A nanobody against a Serratia helix-turn-helix protein

The starting design was a nanobody modelled against a helical face of a helix-turn-helix domain-containing protein from Serratia. All structures and outcomes described here came from computation, and none from experiment.

Target sequence: MNTFRCCINQLAKERGITIKQIAQRIGVSRSTAVRMMNSDALSQSGRQMFAIAVGVTLKDINEICRMIDEMEGDFKKGDNHGH

Starting nanobody sequence: QVQLVQSGGGLVQAGGSLRLSCAASVRSFSFMDLGWYRQAPGKQRELVADISYLGRTNYADSGKGRFTISRDNAKNTVYLQMNRLKPEDTAVYYCHAVNAFNPSSSAWGQGTQVTVSS

Predicted structure:
Amino acid sequence: MNTFRCCINQLAKERGITIKQIAQRIGVSRSTAVRMMNSDALSQSGRQMFAIAVGVTLKDINEICRMIDEMEGDFKKGDNHGH
Amino acid sequence: QVQLVQSGGGLVQAGGSLRLSCAASVRSFSFMDLGWYRQAPGKQRELVADISYLGRTNYADSGKGRFTISRDNAKNTVYLQMNRLKPEDTAVYYCHAVNAFNPSSSAWGQGTQVTVSS
Repeated sequence: MNTFRCCINQLAKERGITIKQIAQRIGVSRSTAVRMMNSDALSQSGRQMFAIAVGVTLKDINEICRMIDEMEGDFKKGDNHGH
Repeated sequence: QVQLVQSGGGLVQAGGSLRLSCAASVRSFSFMDLGWYRQAPGKQRELVADISYLGRTNYADSGKGRFTISRDNAKNTVYLQMNRLKPEDTAVYYCHAVNAFNPSSSAWGQGTQVTVSS
């Protein structure tokens, strides 16, 4: 599961924003936006571009991603730290 | 584990009211989508109402106008207020919690019997 992609997908869904619109707002192609969303190594500046595109702060993104990981741990009996 | 503990069911006369409660044992309750389902004997489990983590509600036609779903994030609790109950509302009611950001992660409550006598 890619936590950042899950975060952006849900925020966009709630705001009625398509991936095409996100890409347009960031200034990249749709395929480039999808690739960035799926990256495990997207920089903080890259994450900031997506935050602006969906209408939240970078702090919001980072907090939601942290909570998504915590929730997954709660559902999986604490296996989240299995590495 | 996400644990959902239900309360508030029972026997009531037609026309009466009940309030179902479902409490969660997690810190992340405010990021969950919550729902109430019911299952009568010999029938499939069906959605009654749901409420998103942002507070958006949705109701099945069978209870629309009579049932109200609500949430209290401070108490980690979701409620179903059921008014003007009918015998056909007789069922086991289940609460359901879903990680709003990963719907494959979910949990069910233990179920509570609601019986509506005519």

Residues are numbered sequentially along each chain, without an antibody numbering scheme. The binder's CDR1 lay over target M67, E70 and M71, while its CDR2 met target Q10 and E14. From CDR3, F101 reached between the target helices, and N99, N102 and S105 made hydrogen bonds to target E72. The binder's N-terminus rested near target D74 and F75. Each candidate carried one replacement in the running best, initially this design, and was compared with it.

The first candidate was Y53T, in CDR2, where the tyrosine lay against target Q10 and E14. With this replacement, predicted binding went down. The complex could not be modelled reliably, so the threonine's contacts were unknown. Its short, branched side chain probably could not cover the surface that the ring had covered.

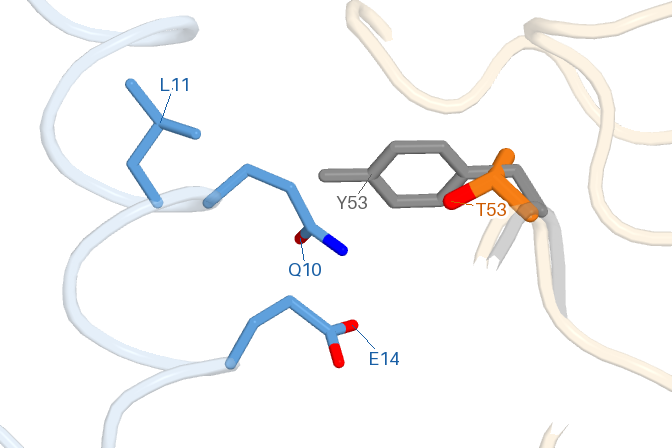
Y53T laid onto the earlier design's pose, with the old side chain in gray, the new one in orange and target Q10, L11 and E14 in blue. Here and below, any dashes link polar atoms that lie close in one sampled model; a bond that most other predictions lack is treated as absent in the text.

S105I replaced a CDR3 serine that donated a hydrogen bond to target E72 and touched target F75. The predicted effect on binding was negative, and no dependable pose emerged. Isoleucine has no side-chain donor, so it may have left the neighbouring carboxylate short of a partner.

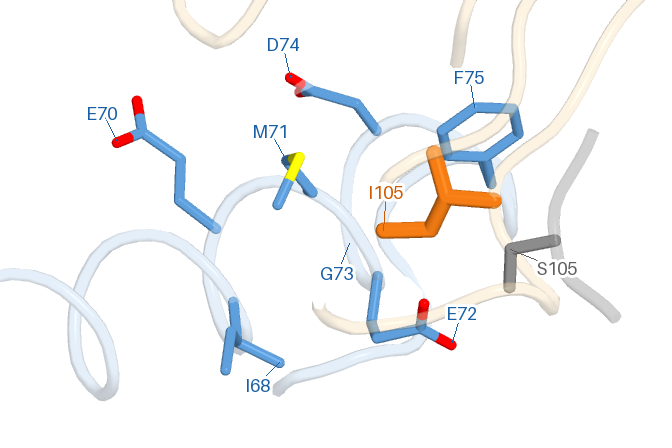
S105I laid onto the earlier design's pose, near target M71, E72 and F75.

S105W put a large aromatic ring in place of the same serine, between target E72 and F75. This variant reduced predicted binding, and its placement was also uncertain. Together, the two results suggested that greasy bulk was a poor substitute for a polar group here.

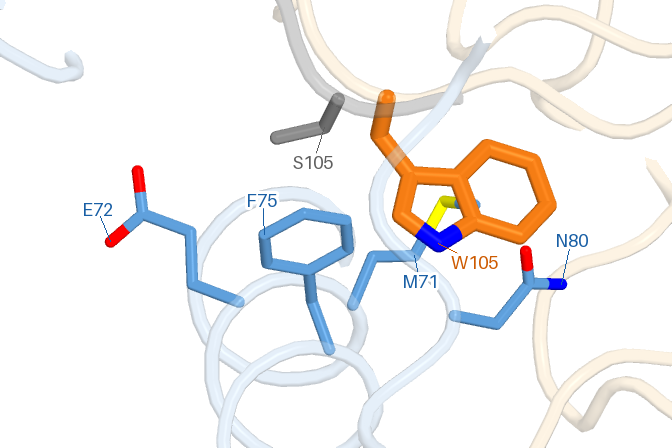
S105W with target M71, E72, F75 and N80.

R27F exchanged the CDR1 arginine that formed a salt bridge with target E70. Computed binding fell, and the nanobody found no convincing position. A phenyl ring cannot pair with a carboxylate, which probably mattered on this acidic stretch of helix.

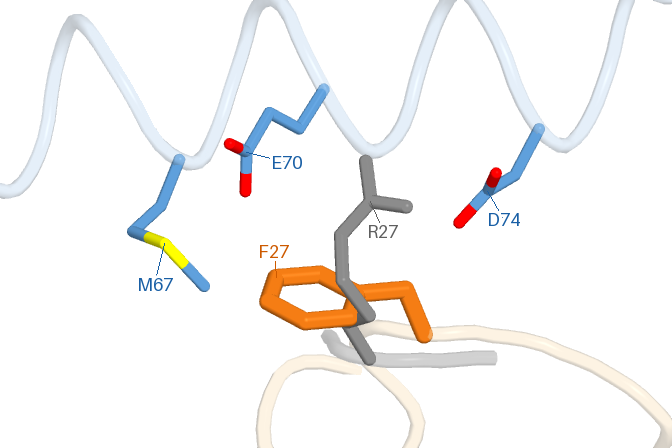
R27F with target M67, E70 and D74.

S28H changed the next CDR1 residue, a serine touching target M71. The predicted effect was strongly positive, and this candidate became the running best. The histidine lay against both target M67 and M71 and formed a hydrogen bond to target E70. Binder R27 also gained a hydrogen bond to the E70 backbone, along with a salt bridge and a backbone hydrogen bond to target D74. Imidazole offers a flat face and a polar edge, which apparently suited a spot where methionines adjoin an acid.

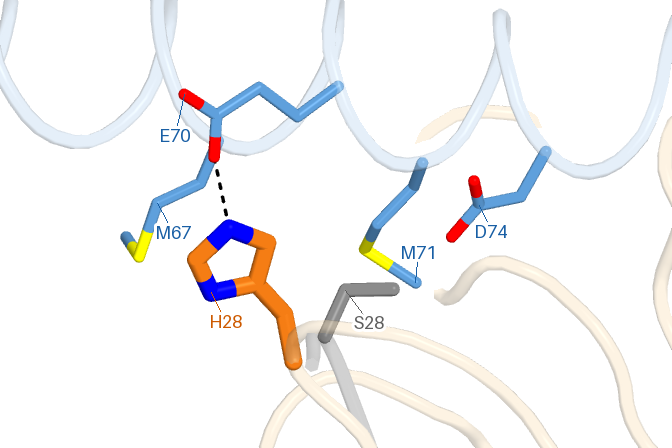
S28H with target M67, E70, M71 and D74.

F101L altered the CDR3 phenylalanine lodged among target C7, Q10, I64 and I68. The variant greatly reduced predicted binding and yielded no trustworthy pose. Leucine is also hydrophobic, so the site seemed to need the size or flat shape of the ring as well.

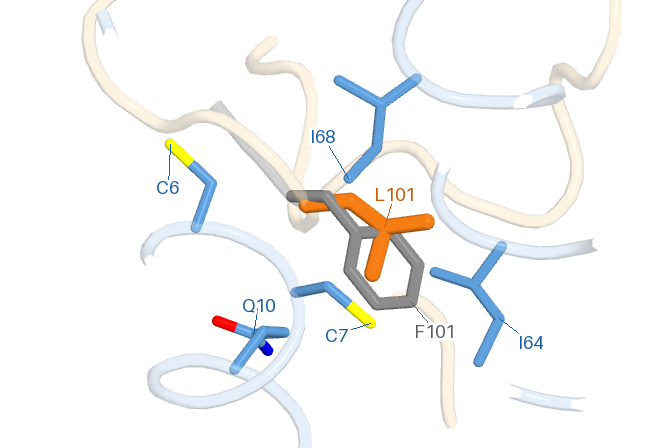
F101L with target C6, C7, Q10, I64 and I68.

Y53F removed only the hydroxyl from the tyrosine beside target Q10 and E14. Modelled binding declined, although the ring kept those neighbours and added target L11. The contacts did not explain the loss, but a hydroxyl might suit such polar surroundings. Threonine had a hydroxyl without the ring and had also fallen short, so both features probably counted.

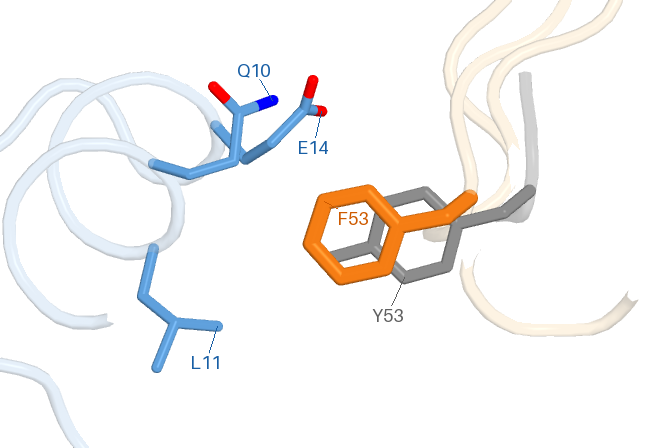
Y53F with target Q10, L11 and E14.

P103K replaced a CDR3 proline that had no consistent contact with the target. The effect on predicted binding was positive, and the lysine was carried forward. Its only notable neighbour was target K13, a like charge that should repel it, so the contacts did not account for the gain. Removing proline may have let the loop settle more comfortably.

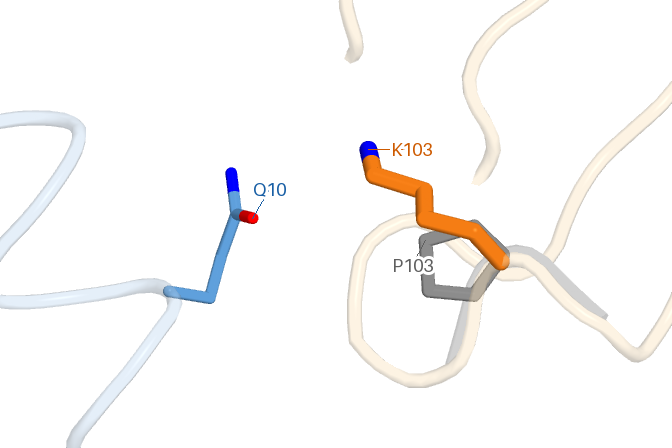
P103K with target Q10.

F101V returned to the phenylalanine among target C7, Q10, I64 and I68. This replacement lowered predicted binding. The nanobody shifted, leaving the valine against target N2, T3, C6 and I68, while binder F31 moved onto target Q10, I64 and I68. Binder Y53 and L54 lost their packing against target E14, and binder Q1 left target G78. As with leucine, a smaller aliphatic group seemed unable to hold the loop in place.

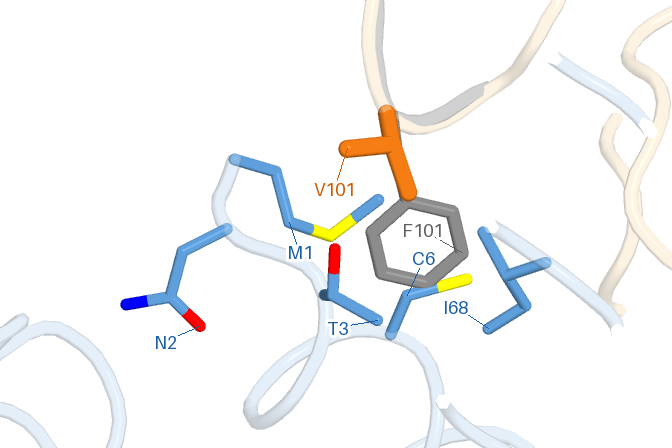
F101V with the old binder laid onto the new pose, near target N2, T3, C6 and I68.

N102M exchanged a CDR3 asparagine that touched target E72 and made a hydrogen bond to it. The predicted effect was neutral, and the running best kept its asparagine. Methionine gave up the hydrogen bond but lay against target C6, I68 and E72, while binder F101 lost touch with target C7. The gains and losses may simply have cancelled.

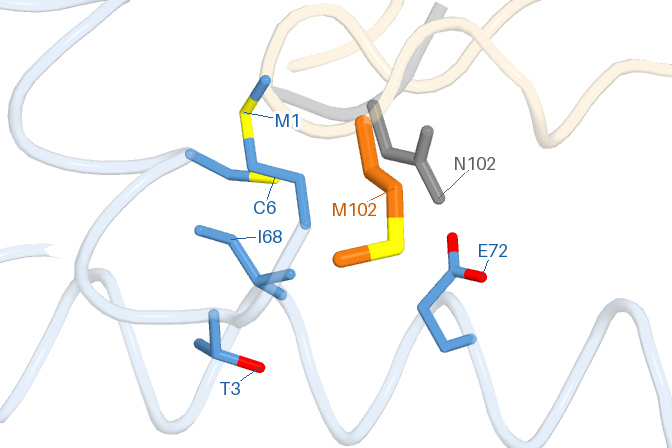
N102M with target C6, I68 and E72.

S106Y enlarged a CDR3 serine that only grazed target F75. The variant weakened predicted binding. The tyrosine merely brushed target F75 and N80. Elsewhere, binder N102 and A107 gained contact with target C6 and F75 respectively, F101 lost target C7, and K103 moved away from target K13. The ring probably disturbed the loop without finding a useful surface of its own.

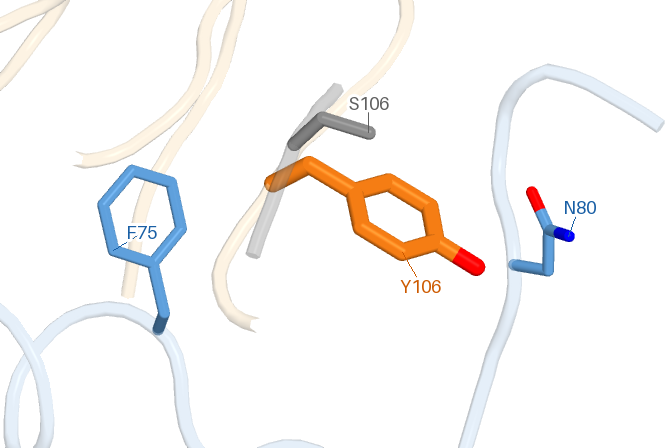
S106Y with target F75 and N80.

S105Q revisited the serine that bonded to target E72 and touched target F75. Predicted binding went up, and the glutamine joined the running best. In a shifted pose, it made a hydrogen bond to the backbone of target I68 and lay along target M71 and F75. Binder N99 gained target M67 but lost its bond to E72, and binder N102 gained target I68. Binder F31 left target M71, and Q1 left target G78. Unlike isoleucine and tryptophan, which had been tried in the starting design, glutamine offered a flexible stem with a polar tip, probably allowing it to pack and bond at once.

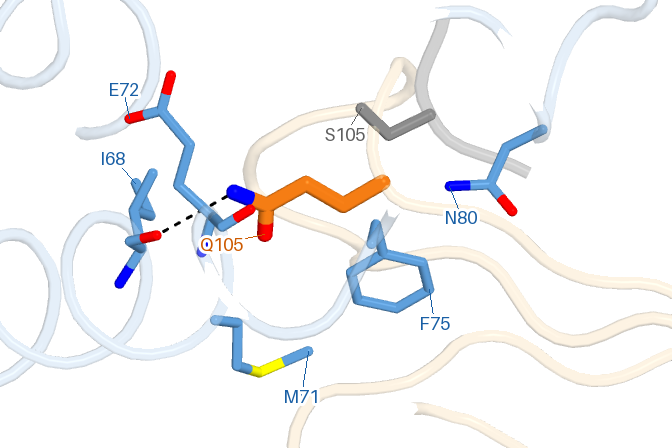
S105Q with target I68, M71, E72 and F75.

A107L lengthened a CDR3 alanine resting on target F75. The computed effect on binding was positive, and this replacement was also kept. Leucine met the same ring, presumably covering more of it. Binder R27 gained a salt bridge to target E70 while losing its hydrogen bond to that residue's backbone. Binder V2 lost a backbone hydrogen bond to target D74, and N99 left target M71, so the benefit may not have been purely local.

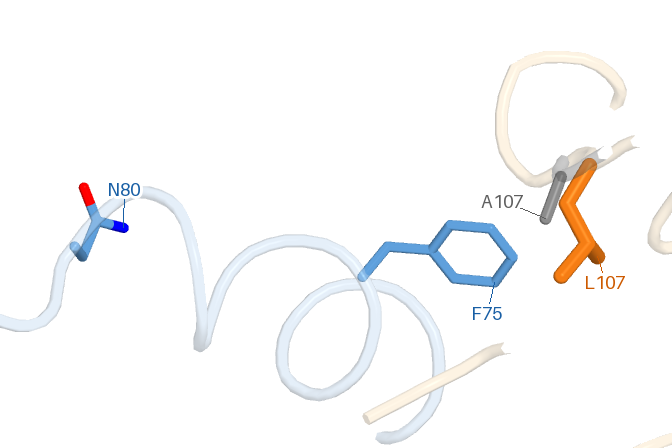
A107L with target F75 and N80.

F31M replaced the CDR1 phenylalanine, which by then lay against target I64 and M67. The variant reduced predicted binding. Methionine kept only M67, and binder N99 and F101 both lost contact with that residue. N99 regained target M71 and R27 regained its bond to the target E70 backbone, evidently without making up the difference. The rigid ring probably helped to organize this hydrophobic cluster.

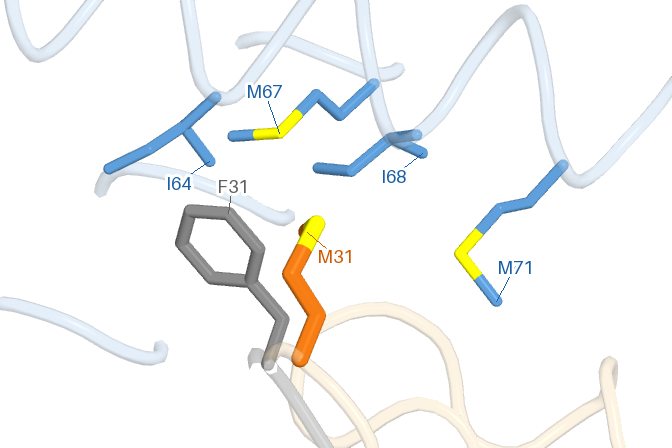
F31M with target I64, M67, I68 and M71.

N99F put a ring in place of the CDR3 asparagine touching target M67. Predicted binding dropped sharply. The phenylalanine reached target M67, I68 and M71, and binder Q105 gained target E72, but binder F101 lost M67. The added contacts gave no hint of so large a loss. One possibility is that the new ring crowded F101.

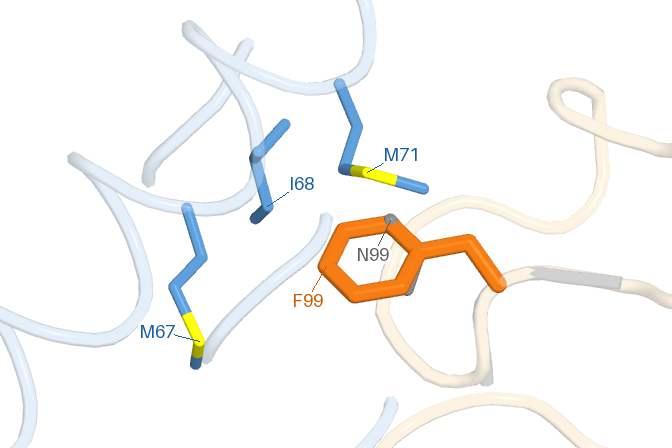
N99F with target M67, I68 and M71.

H28L exchanged the histidine that lay on target M67 and M71 and bonded to target E70. The predicted effect was strongly negative, and no reliable pose was found. Leucine might suit the methionines, but it offers neither a flat ring nor a polar partner for the acid.

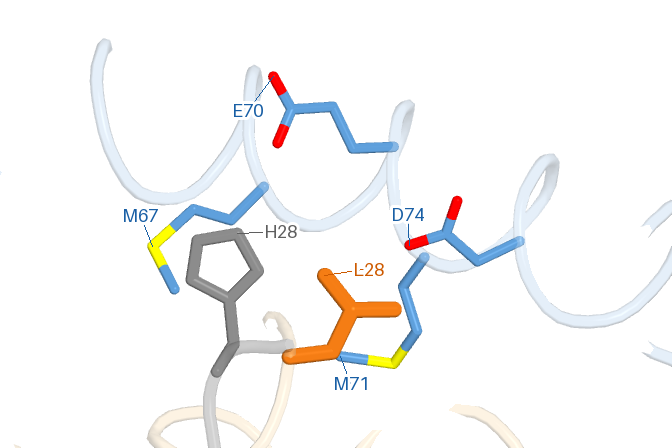
H28L with target M67, E70, M71 and D74.

H28S restored the original serine in place of that histidine, beside target M67, E70 and M71. This variant reduced predicted binding. Serine still touched both methionines but made no hydrogen bond to E70, and binder R27 no longer packed against that glutamate. Histidine's advantage over both alternatives therefore seemed to lie in a polar group able to reach E70.

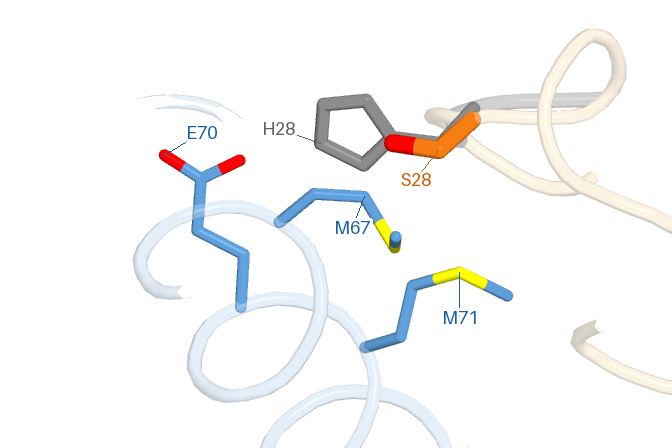
H28S with target M67, E70 and M71.

The best design overall was S28H+P103K+S105Q+A107L. It was predicted to bind far better than the starting design, and its interface was modelled with confidence.

Final nanobody sequence: QVQLVQSGGGLVQAGGSLRLSCAASVRHFSFMDLGWYRQAPGKQRELVADISYLGRTNYADSGKGRFTISRDNAKNTVYLQMNRLKPEDTAVYYCHAVNAFNKSQSLWGQGTQVTVSS

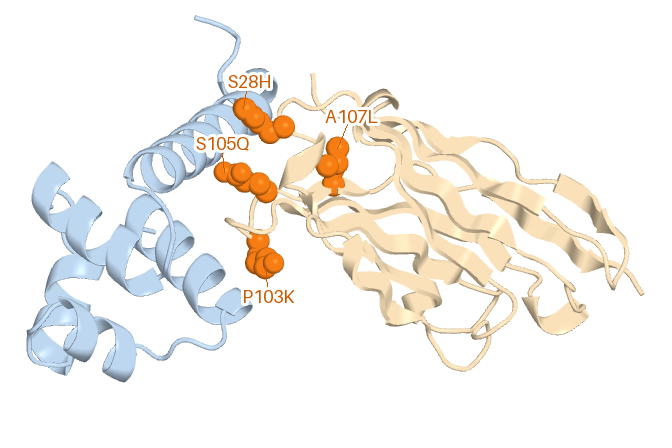
The whole final complex, with the target in pale blue, the binder in pale orange and the side chains that differ from the start as orange spheres.

For this target, the predictions favored aromatic side chains on the hydrophobic surface between its helices. Binder F101 finally sat among target Q10, L11, I64, M67 and I68, with binder F31 alongside on I64 and M67. At the acidic edge, they favored arginine at binder position 27, paired with target E70 and D74, and histidine at 28, bonding to E70 while covering the methionines. Tyrosine was preferred at binder position 53, where it ended up hydrogen-bonded to target E14. Around target F75, the preferred pair was a flexible, polar glutamine at binder position 105 and a hydrophobic leucine at 107. Lysine was favored over proline at 103 for unclear reasons, and 102 tolerated either asparagine or methionine.

The predictions argued against trading the rings at binder positions 31 and 101 for aliphatic chains, removing the polar groups at 27, 28 and 53, putting greasy bulk at 105, or adding rings at 99 and 106. Touching more target residues was no guarantee of better predicted binding.